# Side chains at the interface of a minibinder and a GIY-YIG protein

A tyrosine, one helical turn from a phenylalanine, marks this site on a bacterial GIY-YIG domain-containing protein. The site also includes a loop near the target's N-terminus and a patch of basic residues. An 88-residue minibinder faced this surface with its helices 1 and 3.

Target sequence: MSGFVYIMTNKLNSVLYTGSTSDIVARVKQHKEKYFPNSFTAKYNINKLVYLEFFETREEAYIREHQIKRRNRIHKIKLIELKNPMYRDLINEILQDGFDKFT

Starting binder: NEEERERKAQIFGRKIAGELDELQENGELNKKSLEKLIEKYKDAFEEFPELKKMLKANIPIVIEENGMDDSYDEFKDVLVDMLGLEDQ

The two are predicted to dock like this:
């Protein structure tokens, strides 16, 4: 089963939340719709998808998530800005074009 | 105008979050340094109240990512005392 590692941010681009999932579209939808209204991401409106990385297995995505979480903010910013310097919400690109750009 | 206001808030938000991370990386993050950081940006927190929520969101992330669980209550008390209760 494949997996994704992602970074979500708030409107200000000032909170960087790292996660992983087997279904990025469903996960981003859950964040945007505040499906878990008491969750950390719902509480702080962390719902803009700014980084995505695809893996052949969910386990690889989990390992990568851990690697990213242990890095400081500067390294997370470098990951984001390499491919998304404008901090655009990537969900619409994924819905239009699929995941090819992120592999 | 609103675009300019938003851009200024983003600049301050990234600057404050970056300084928090720098304090942590240098082993200097504690109650006093957090108080000094908030005081340094007092005018920004007044002009852009959304930065208060941003800082409240960043503290748990820094705590978790750096194993600082013992400091959480102390930092939360600083946020309440200097920026007000969280709230909605």
């Amino acid at each position: 089963m494949s997996g994704f590692v992602y970074i979500m941010t708030n409107k200000l681009n000032s909170v960087l939340y790292t996660g992983s999932t087997s279904d990025i579209v469903a996960r981003v939808k859950q964040h945007k719709e505040k499906y878990f209204p008491n969750s950390f991401t719902a509480k702080y409106n962390i719902n803009k998808l700014v980084y995505l990385e695809f893996f052949e297995t969910r386990e690889e995505a989990y390992i990568r998530e851990h690697q990213i979480k242990r890095r400081n903010r500067i390294h997370k910013i470098k990951l984001i800005e390499l491919k998304n310097p404008m901090y655009r919400d990537l969900i619409n690109e994924i819905l239009q074009d699929g995941f090819d750009k992120f592999t | 105008n609103e675009e300019e206001r938003e851009r200024k808030a983003q600049i301050f938000g990234r600057k404050i979050a970056g300084e928090l991370d720098e304090l942590q990386e240098n082993g200097e993050l504690n109650k006093k340094s957090l108080e000094k950081l908030i005081e340094k940006y007092k005018d920004a927190f007044e002009e852009f109240p959304e930065l208060k929520k941003m800082l409240k969101a960043n503290i748990p992330i820094v705590i978790e990512e750096n194993g600082m669980d013992d400091s959480y209550d102390e930092f939360k008390d600083v946020l309440v005392d200097m920026l007000g209760l969280e709230d909605q």

The structures and binding outcomes described here were all computed, with no experimental measurements behind them.

## The target's N-terminal loop and aromatic pair

The first design carried D21E+M54A. Binder Asp21, in helix 1, had rested against target Arg73, and binder Met54, in helix 3, against target Ser14. Predicted binding went down relative to the start. The variant could not be placed reliably on the target, so its contacts offered no explanation, and neither mutation could be singled out. The starting binder was retained.

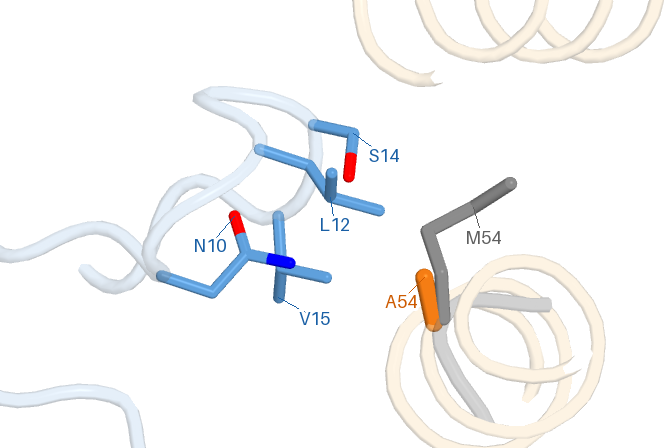
M54A, overlaid on the earlier pose near target Asn10, Leu12, Ser14 and Val15, with the old side chain gray, the new one orange and target residues blue. In every panel, a dashed line is a polar contact in that particular model; only those that persist from model to model count as bonds in the text.

K56F replaced a helix 3 lysine that lay against target Tyr44. The mutation stabilized the modelled complex and was carried forward. Phe56 kept the Tyr44 contact, and an aromatic ring plausibly suited that neighbour better than a flexible, charged chain. Binder Glu86 may also have helped, as it gained a salt bridge to target Lys43 and a hydrogen bond to Tyr44.

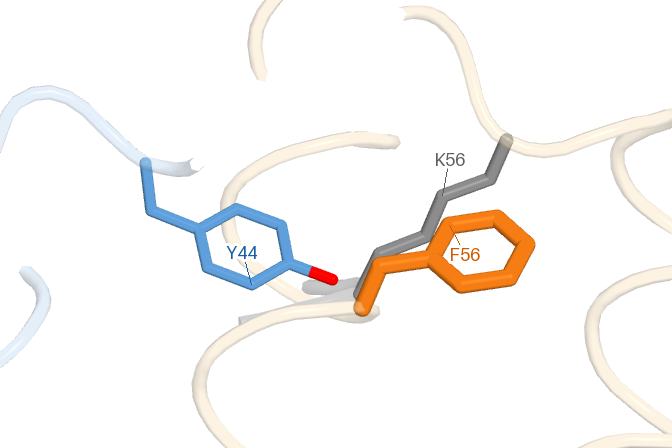
K56F beside target Tyr44.

P60I changed a helix 3 proline that touched target Phe40. It raised predicted affinity greatly, and K56F+P60I became the best design so far. Ile60 reached both Phe40 and Tyr44, while binder Ala57 gained contact with Phe40 and binder Arg14 with target Asn13 and Ser14. The polar links of binder Glu25 and Glu86 were lost. Isoleucine probably covered the aromatic pair more fully, and it also supplied the backbone NH that proline cannot offer a helix.

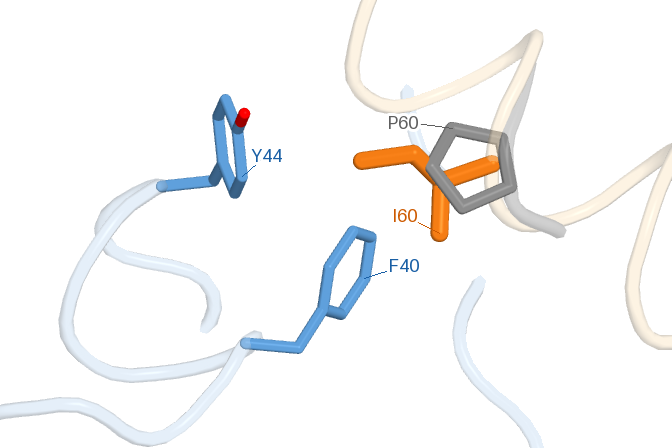
P60I with target Phe40 and Tyr44.

M54W put tryptophan in place of the binder methionine beside target Ser14. With this mutation, predicted affinity fell sharply, and it was dropped. Trp54 touched target Asn10, Leu12 and Val15 instead of Ser14. The rigid indole may have crowded the loop: touching more residues need not mean fitting them better.

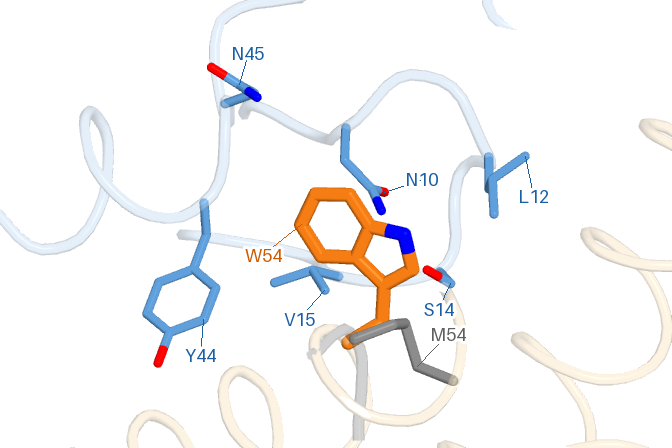
M54W among target Asn10, Leu12, Ser14, Val15 and Tyr44.

## Polar side chains of helices 1 and 3

R14K+E25D altered helix 1 without changing its charge. Binder Arg14 had formed a salt bridge with target Glu81 and hydrogen bonds to Tyr87 and the Asn13 backbone, while lying against Ser14 and near the like charge of Arg73. Binder Glu25 had only grazed target Asn72. The variant's computed affinity was lower than that of the best design so far. Asp25 hydrogen-bonded to Asn72, but Lys14 merely brushed the N-terminal loop. Positive charge alone apparently could not replace arginine's reach and branched hydrogen bonding, although that mutation was not tested separately.

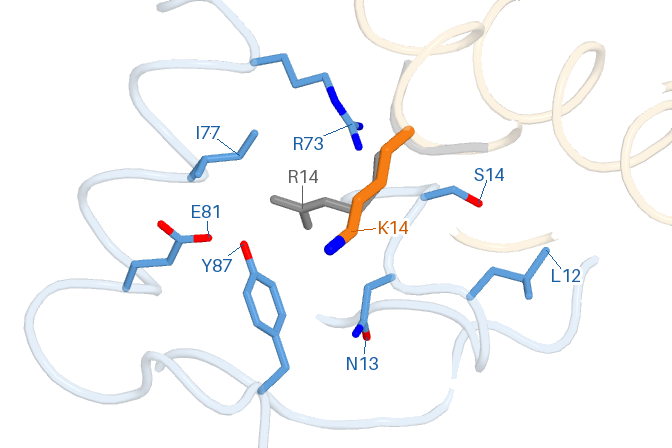
R14K with target Asn13, Ser14, Arg73, Glu81 and Tyr87.

E50T changed a helix 3 glutamate in marginal contact with target Leu12. Predicted binding went far down, so glutamate stayed. Thr50 was just as marginal, and the contacts did not explain the loss. One possibility is that β-branched threonine supported the helix less well.

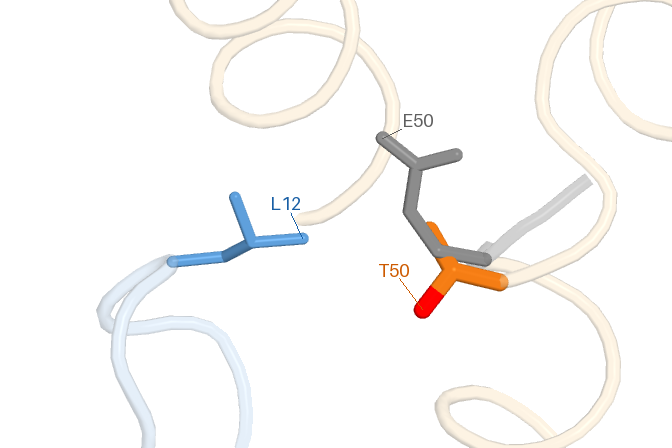
E50T near target Leu12.

E6L+D21Q removed acids from helix 1. Binder Glu6 had formed a salt bridge with target Lys11, and binder Asp21 had hydrogen-bonded to the backbone of target Arg73. The pair left the predicted stability of the complex about unchanged and was not adopted. Leu6 and Gln21 still touched the same partners without those polar bonds, which therefore seemed dispensable. Binder Arg14 also let go of target Asn13 and Ser14, so that shift alone would be a weak explanation for losses in other designs.

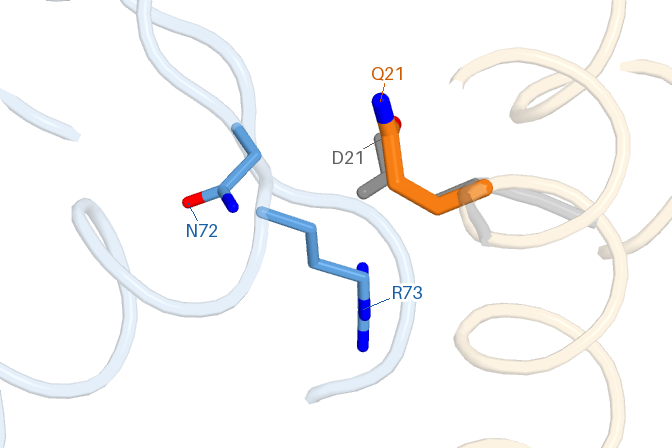
D21Q beside target Asn72 and Arg73.

K53E+N58L changed helix 3 residues that hydrogen-bonded to the target's backbone, Lys53 at target Lys43 and Asn58 at target Ser14. The mutations lowered predicted affinity and were discarded. Glu53 and Leu58 preserved contact with target Tyr44 and Val15, respectively, but both hydrogen bonds disappeared. Either loss could have mattered, since covering a backbone polar group without giving it a partner is costly.

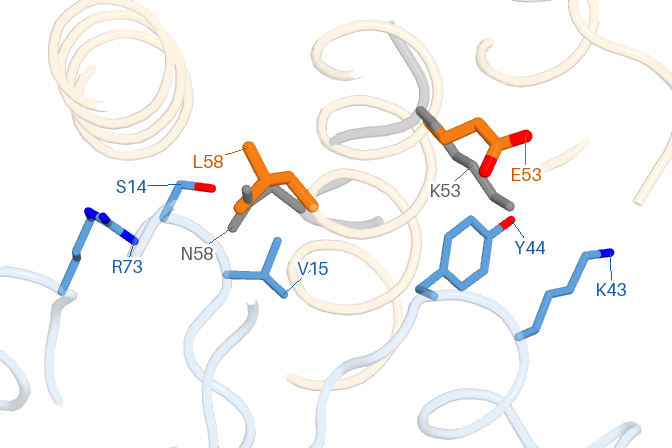
K53E+N58L with target Ser14, Val15, Lys43 and Tyr44.

## Small binder residues and their neighbours

A57V enlarged a helix 3 alanine nestled among target Val15, Phe40 and Tyr44. When the binder carried it, expected affinity fell steeply, and alanine was kept. Val57 touched the same residues. Its extra methyl groups probably did not fit a space that alanine already filled.

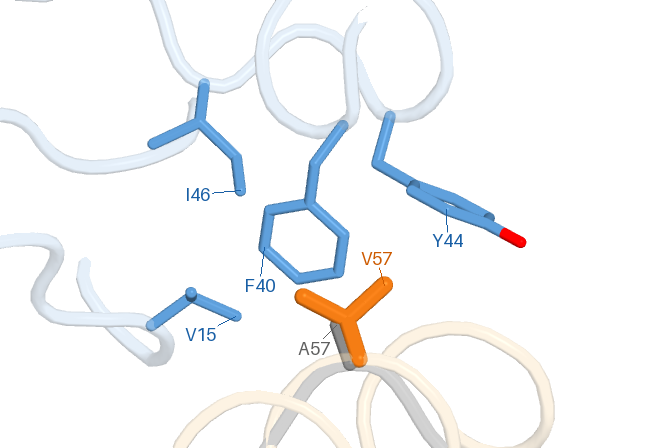
A57V among target Val15, Phe40, Tyr44 and Ile46.

G13K+G18Y replaced helix 1 glycines that lay just within reach of target Ser14 and Arg73, respectively. The variant's predicted affinity was far below that of the best design so far, and no dependable arrangement of the complex emerged. One or both of the large side chains may have kept the helix from approaching the target.

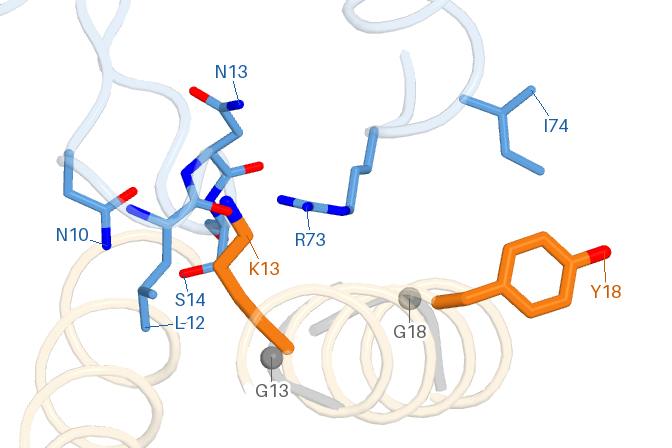
G13K+G18Y, overlaid on the earlier pose near target Asn13, Ser14, Arg73 and Ile74.

G18D+E64P changed the binder glycine near target Arg73 and a helix 3 glutamate with no lasting target contact. Computed binding went down by a wide margin, and the pair was set aside. Asp18 formed a salt bridge with Arg73, while Pro64 stayed clear of the target. The likelier liability was proline, which could have distorted the helix that faces the aromatic pair.

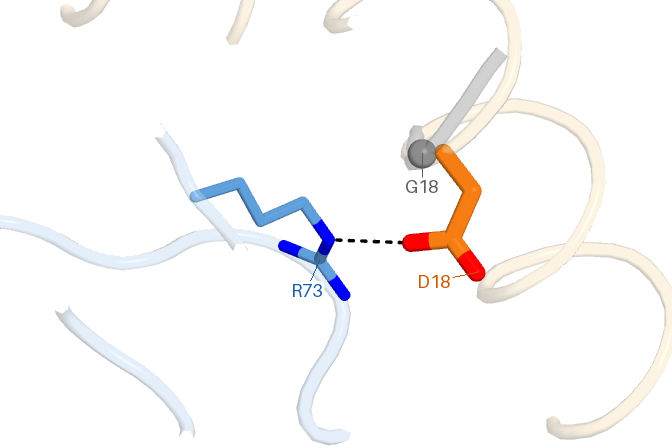
G18D beside target Arg73.

Q10I+R14T replaced binder Gln10, which leaned on target Leu12, and binder Arg14, with its links to target Asn13, Glu81 and Tyr87. The mutations strongly destabilized the modelled complex and were not kept. Ile10 still met Leu12, but Thr14 only skimmed target Arg73. As with lysine at this position, losing the arginine's bonds was a plausible cause, and the β-branched replacements may also have weakened helix 1.

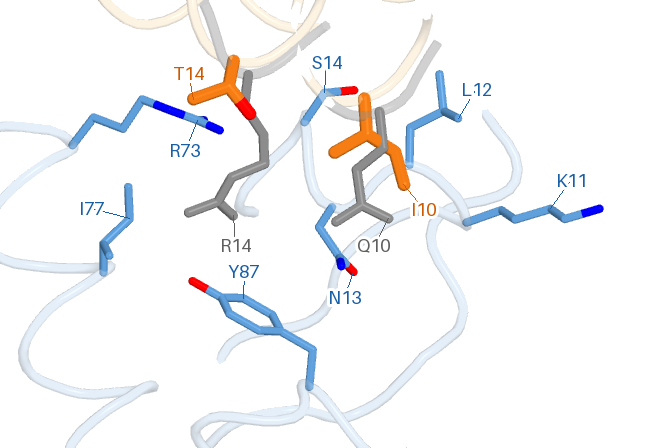
Q10I+R14T with target Lys11, Leu12, Asn13, Arg73 and Tyr87.

Q10K+A57G altered the same glutamine beside target Leu12 and the binder alanine among target Val15, Phe40 and Tyr44. It lowered predicted affinity greatly, leaving the best design so far in place. The binding geometry was too uncertain to assign contacts. Glycine would have removed a well-placed methyl group and loosened helix 3, though Lys10 could have contributed too.

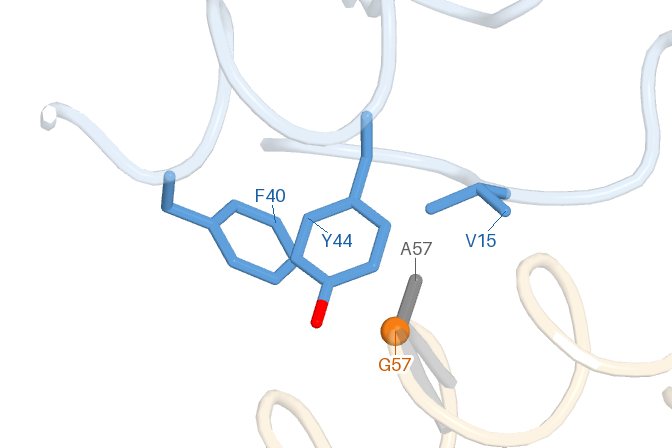
A57G, overlaid on the earlier pose with target Val15, Phe40 and Tyr44.

## The target's basic patch and its surroundings

E65D shortened a helix 3 glutamate that lay along target Lys69 and formed a salt bridge with target Lys76. With aspartate there, predicted affinity fell, so glutamate remained. Asp65 kept both interactions, leaving no obvious cause. Its shorter reach or lower helix propensity might have been responsible.

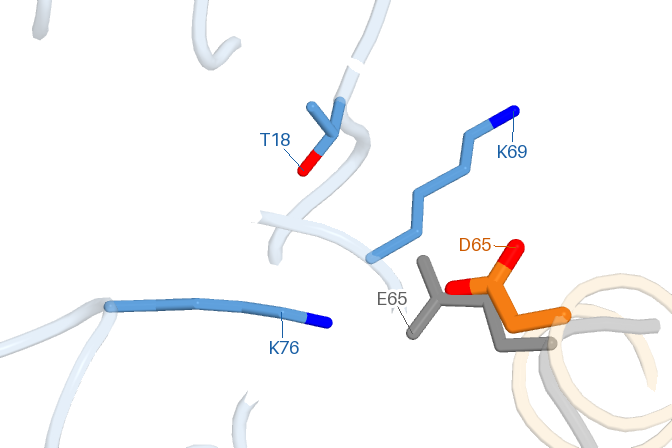
E65D with target Thr18, Lys69 and Lys76.

G18D+M54A changed binder Gly18, at the edge of target Arg73, and binder Met54, against target Ser14. The variant's predicted affinity was higher, and both mutations joined K56F+P60I in the best design so far. Asp18 formed a salt bridge with Arg73, and Ala54 touched the N-terminal loop only lightly. Binder Gln10, Glu25 and Glu50 gained contacts with target Lys11, Asn72 and Leu12, respectively, while binder Arg14 lost those with target Asn13, Ser14 and Tyr87.

The new charge pair, more room for the loop, or both could explain the gain. Each mutation had earlier appeared in a poorer design, which cast suspicion on its partner there, E64P or D21E, without proving the case.

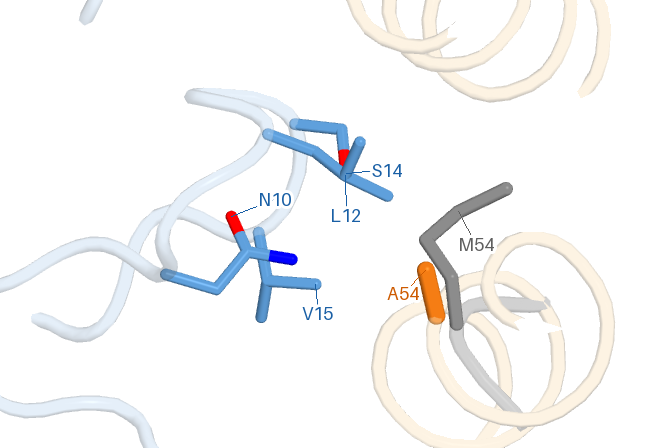
M54A near target Asn10, Leu12, Ser14 and Val15.

D18W+E65Q removed the binder acids paired with target Arg73 and Lys76. Predicted binding went down, and the acids were retained. Trp18 lay against target Arg73 and Ile74, whereas Gln65 scarcely reached Lys69 and Lys76. The added nonpolar contact apparently did not repay the lost salt bridges.

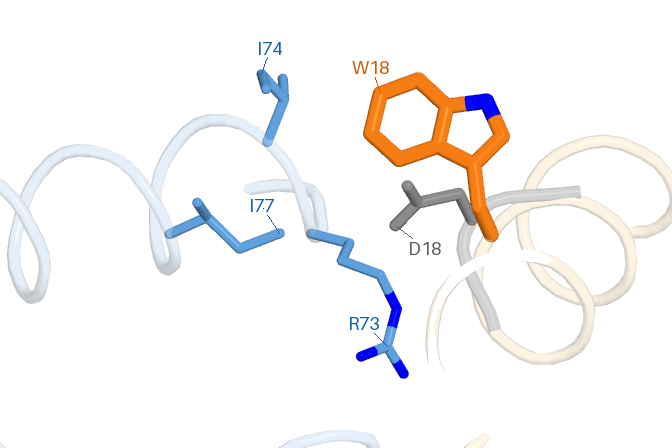
D18W with target Arg73, Ile74 and Ile77.

## The middle of helix 3

V62I+I63V exchanged similar binder side chains, neither in sustained contact with the target. The swap left the modelled complex about as stable as before and was not taken forward. The new residues did not engage the target either, and the binder presumably absorbed such conservative changes.

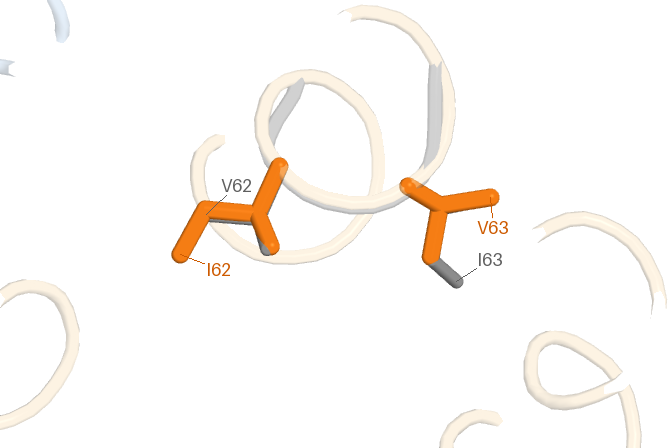
V62I+I63V on the binder, with no target residue close enough to be drawn.

N58F replaced the binder asparagine that touched target Val15 and hydrogen-bonded to the Ser14 backbone. It lowered predicted affinity and was rejected. Phe58 met target Arg73 instead, and binder Ala17 lost its contact with that arginine. Together with the earlier design containing Leu58, this suggested that the position favored a hydrogen-bonding side chain over a hydrophobic one.

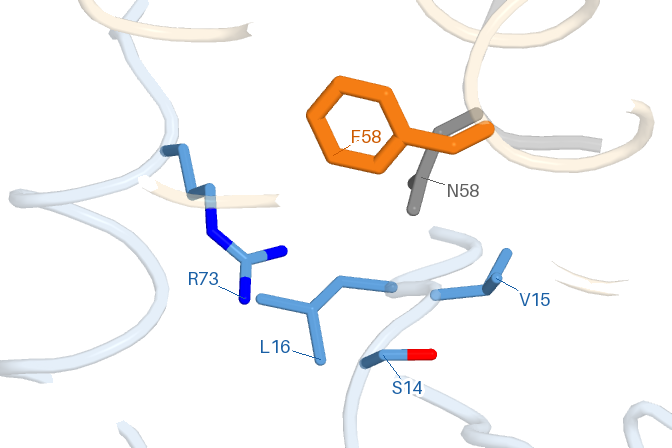
N58F with target Ser14, Val15, Leu16 and Arg73.

## The whole interface

The best design overall carried G18D+M54A+K56F+P60I. It was predicted to bind far better than the start, and its interface was modelled with confidence.

Final binder: NEEERERKAQIFGRKIADELDELQENGELNKKSLEKLIEKYKDAFEEFPELKKALFANIIIVIEENGMDDSYDEFKDVLVDMLGLEDQ

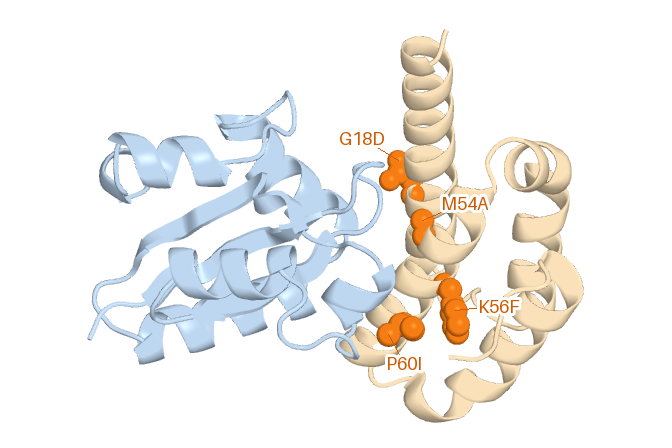
The final complex, with the target pale blue, the binder pale orange and the side chains of G18D+M54A+K56F+P60I as orange spheres.

Against the target's Phe40 and Tyr44, the predictions favored a hydrophobic face on helix 3: an aromatic ring at binder position 56 and isoleucine at 60, alongside the unchanged Ile61. Only the gains at 56 and 60 were isolated by single mutations. Beside the target's N-terminal loop they favored alanine at binder position 57, a side chain less bulky than tryptophan at 54, glutamate over threonine at 50, and asparagine at 58 to bond with the backbone.

Elsewhere the predictions favored complementary charges, with binder Arg14 facing target Glu81, binder Glu65 facing target Lys76 and, less certainly, binder Asp18 facing target Arg73. They argued against added bulk at binder positions 54 and 57 and hydrophobic residues at 58. On the weaker evidence of paired mutations, they also argued against large side chains at 13 and 18, replacing Arg14, and introducing glycine or proline into helix 3.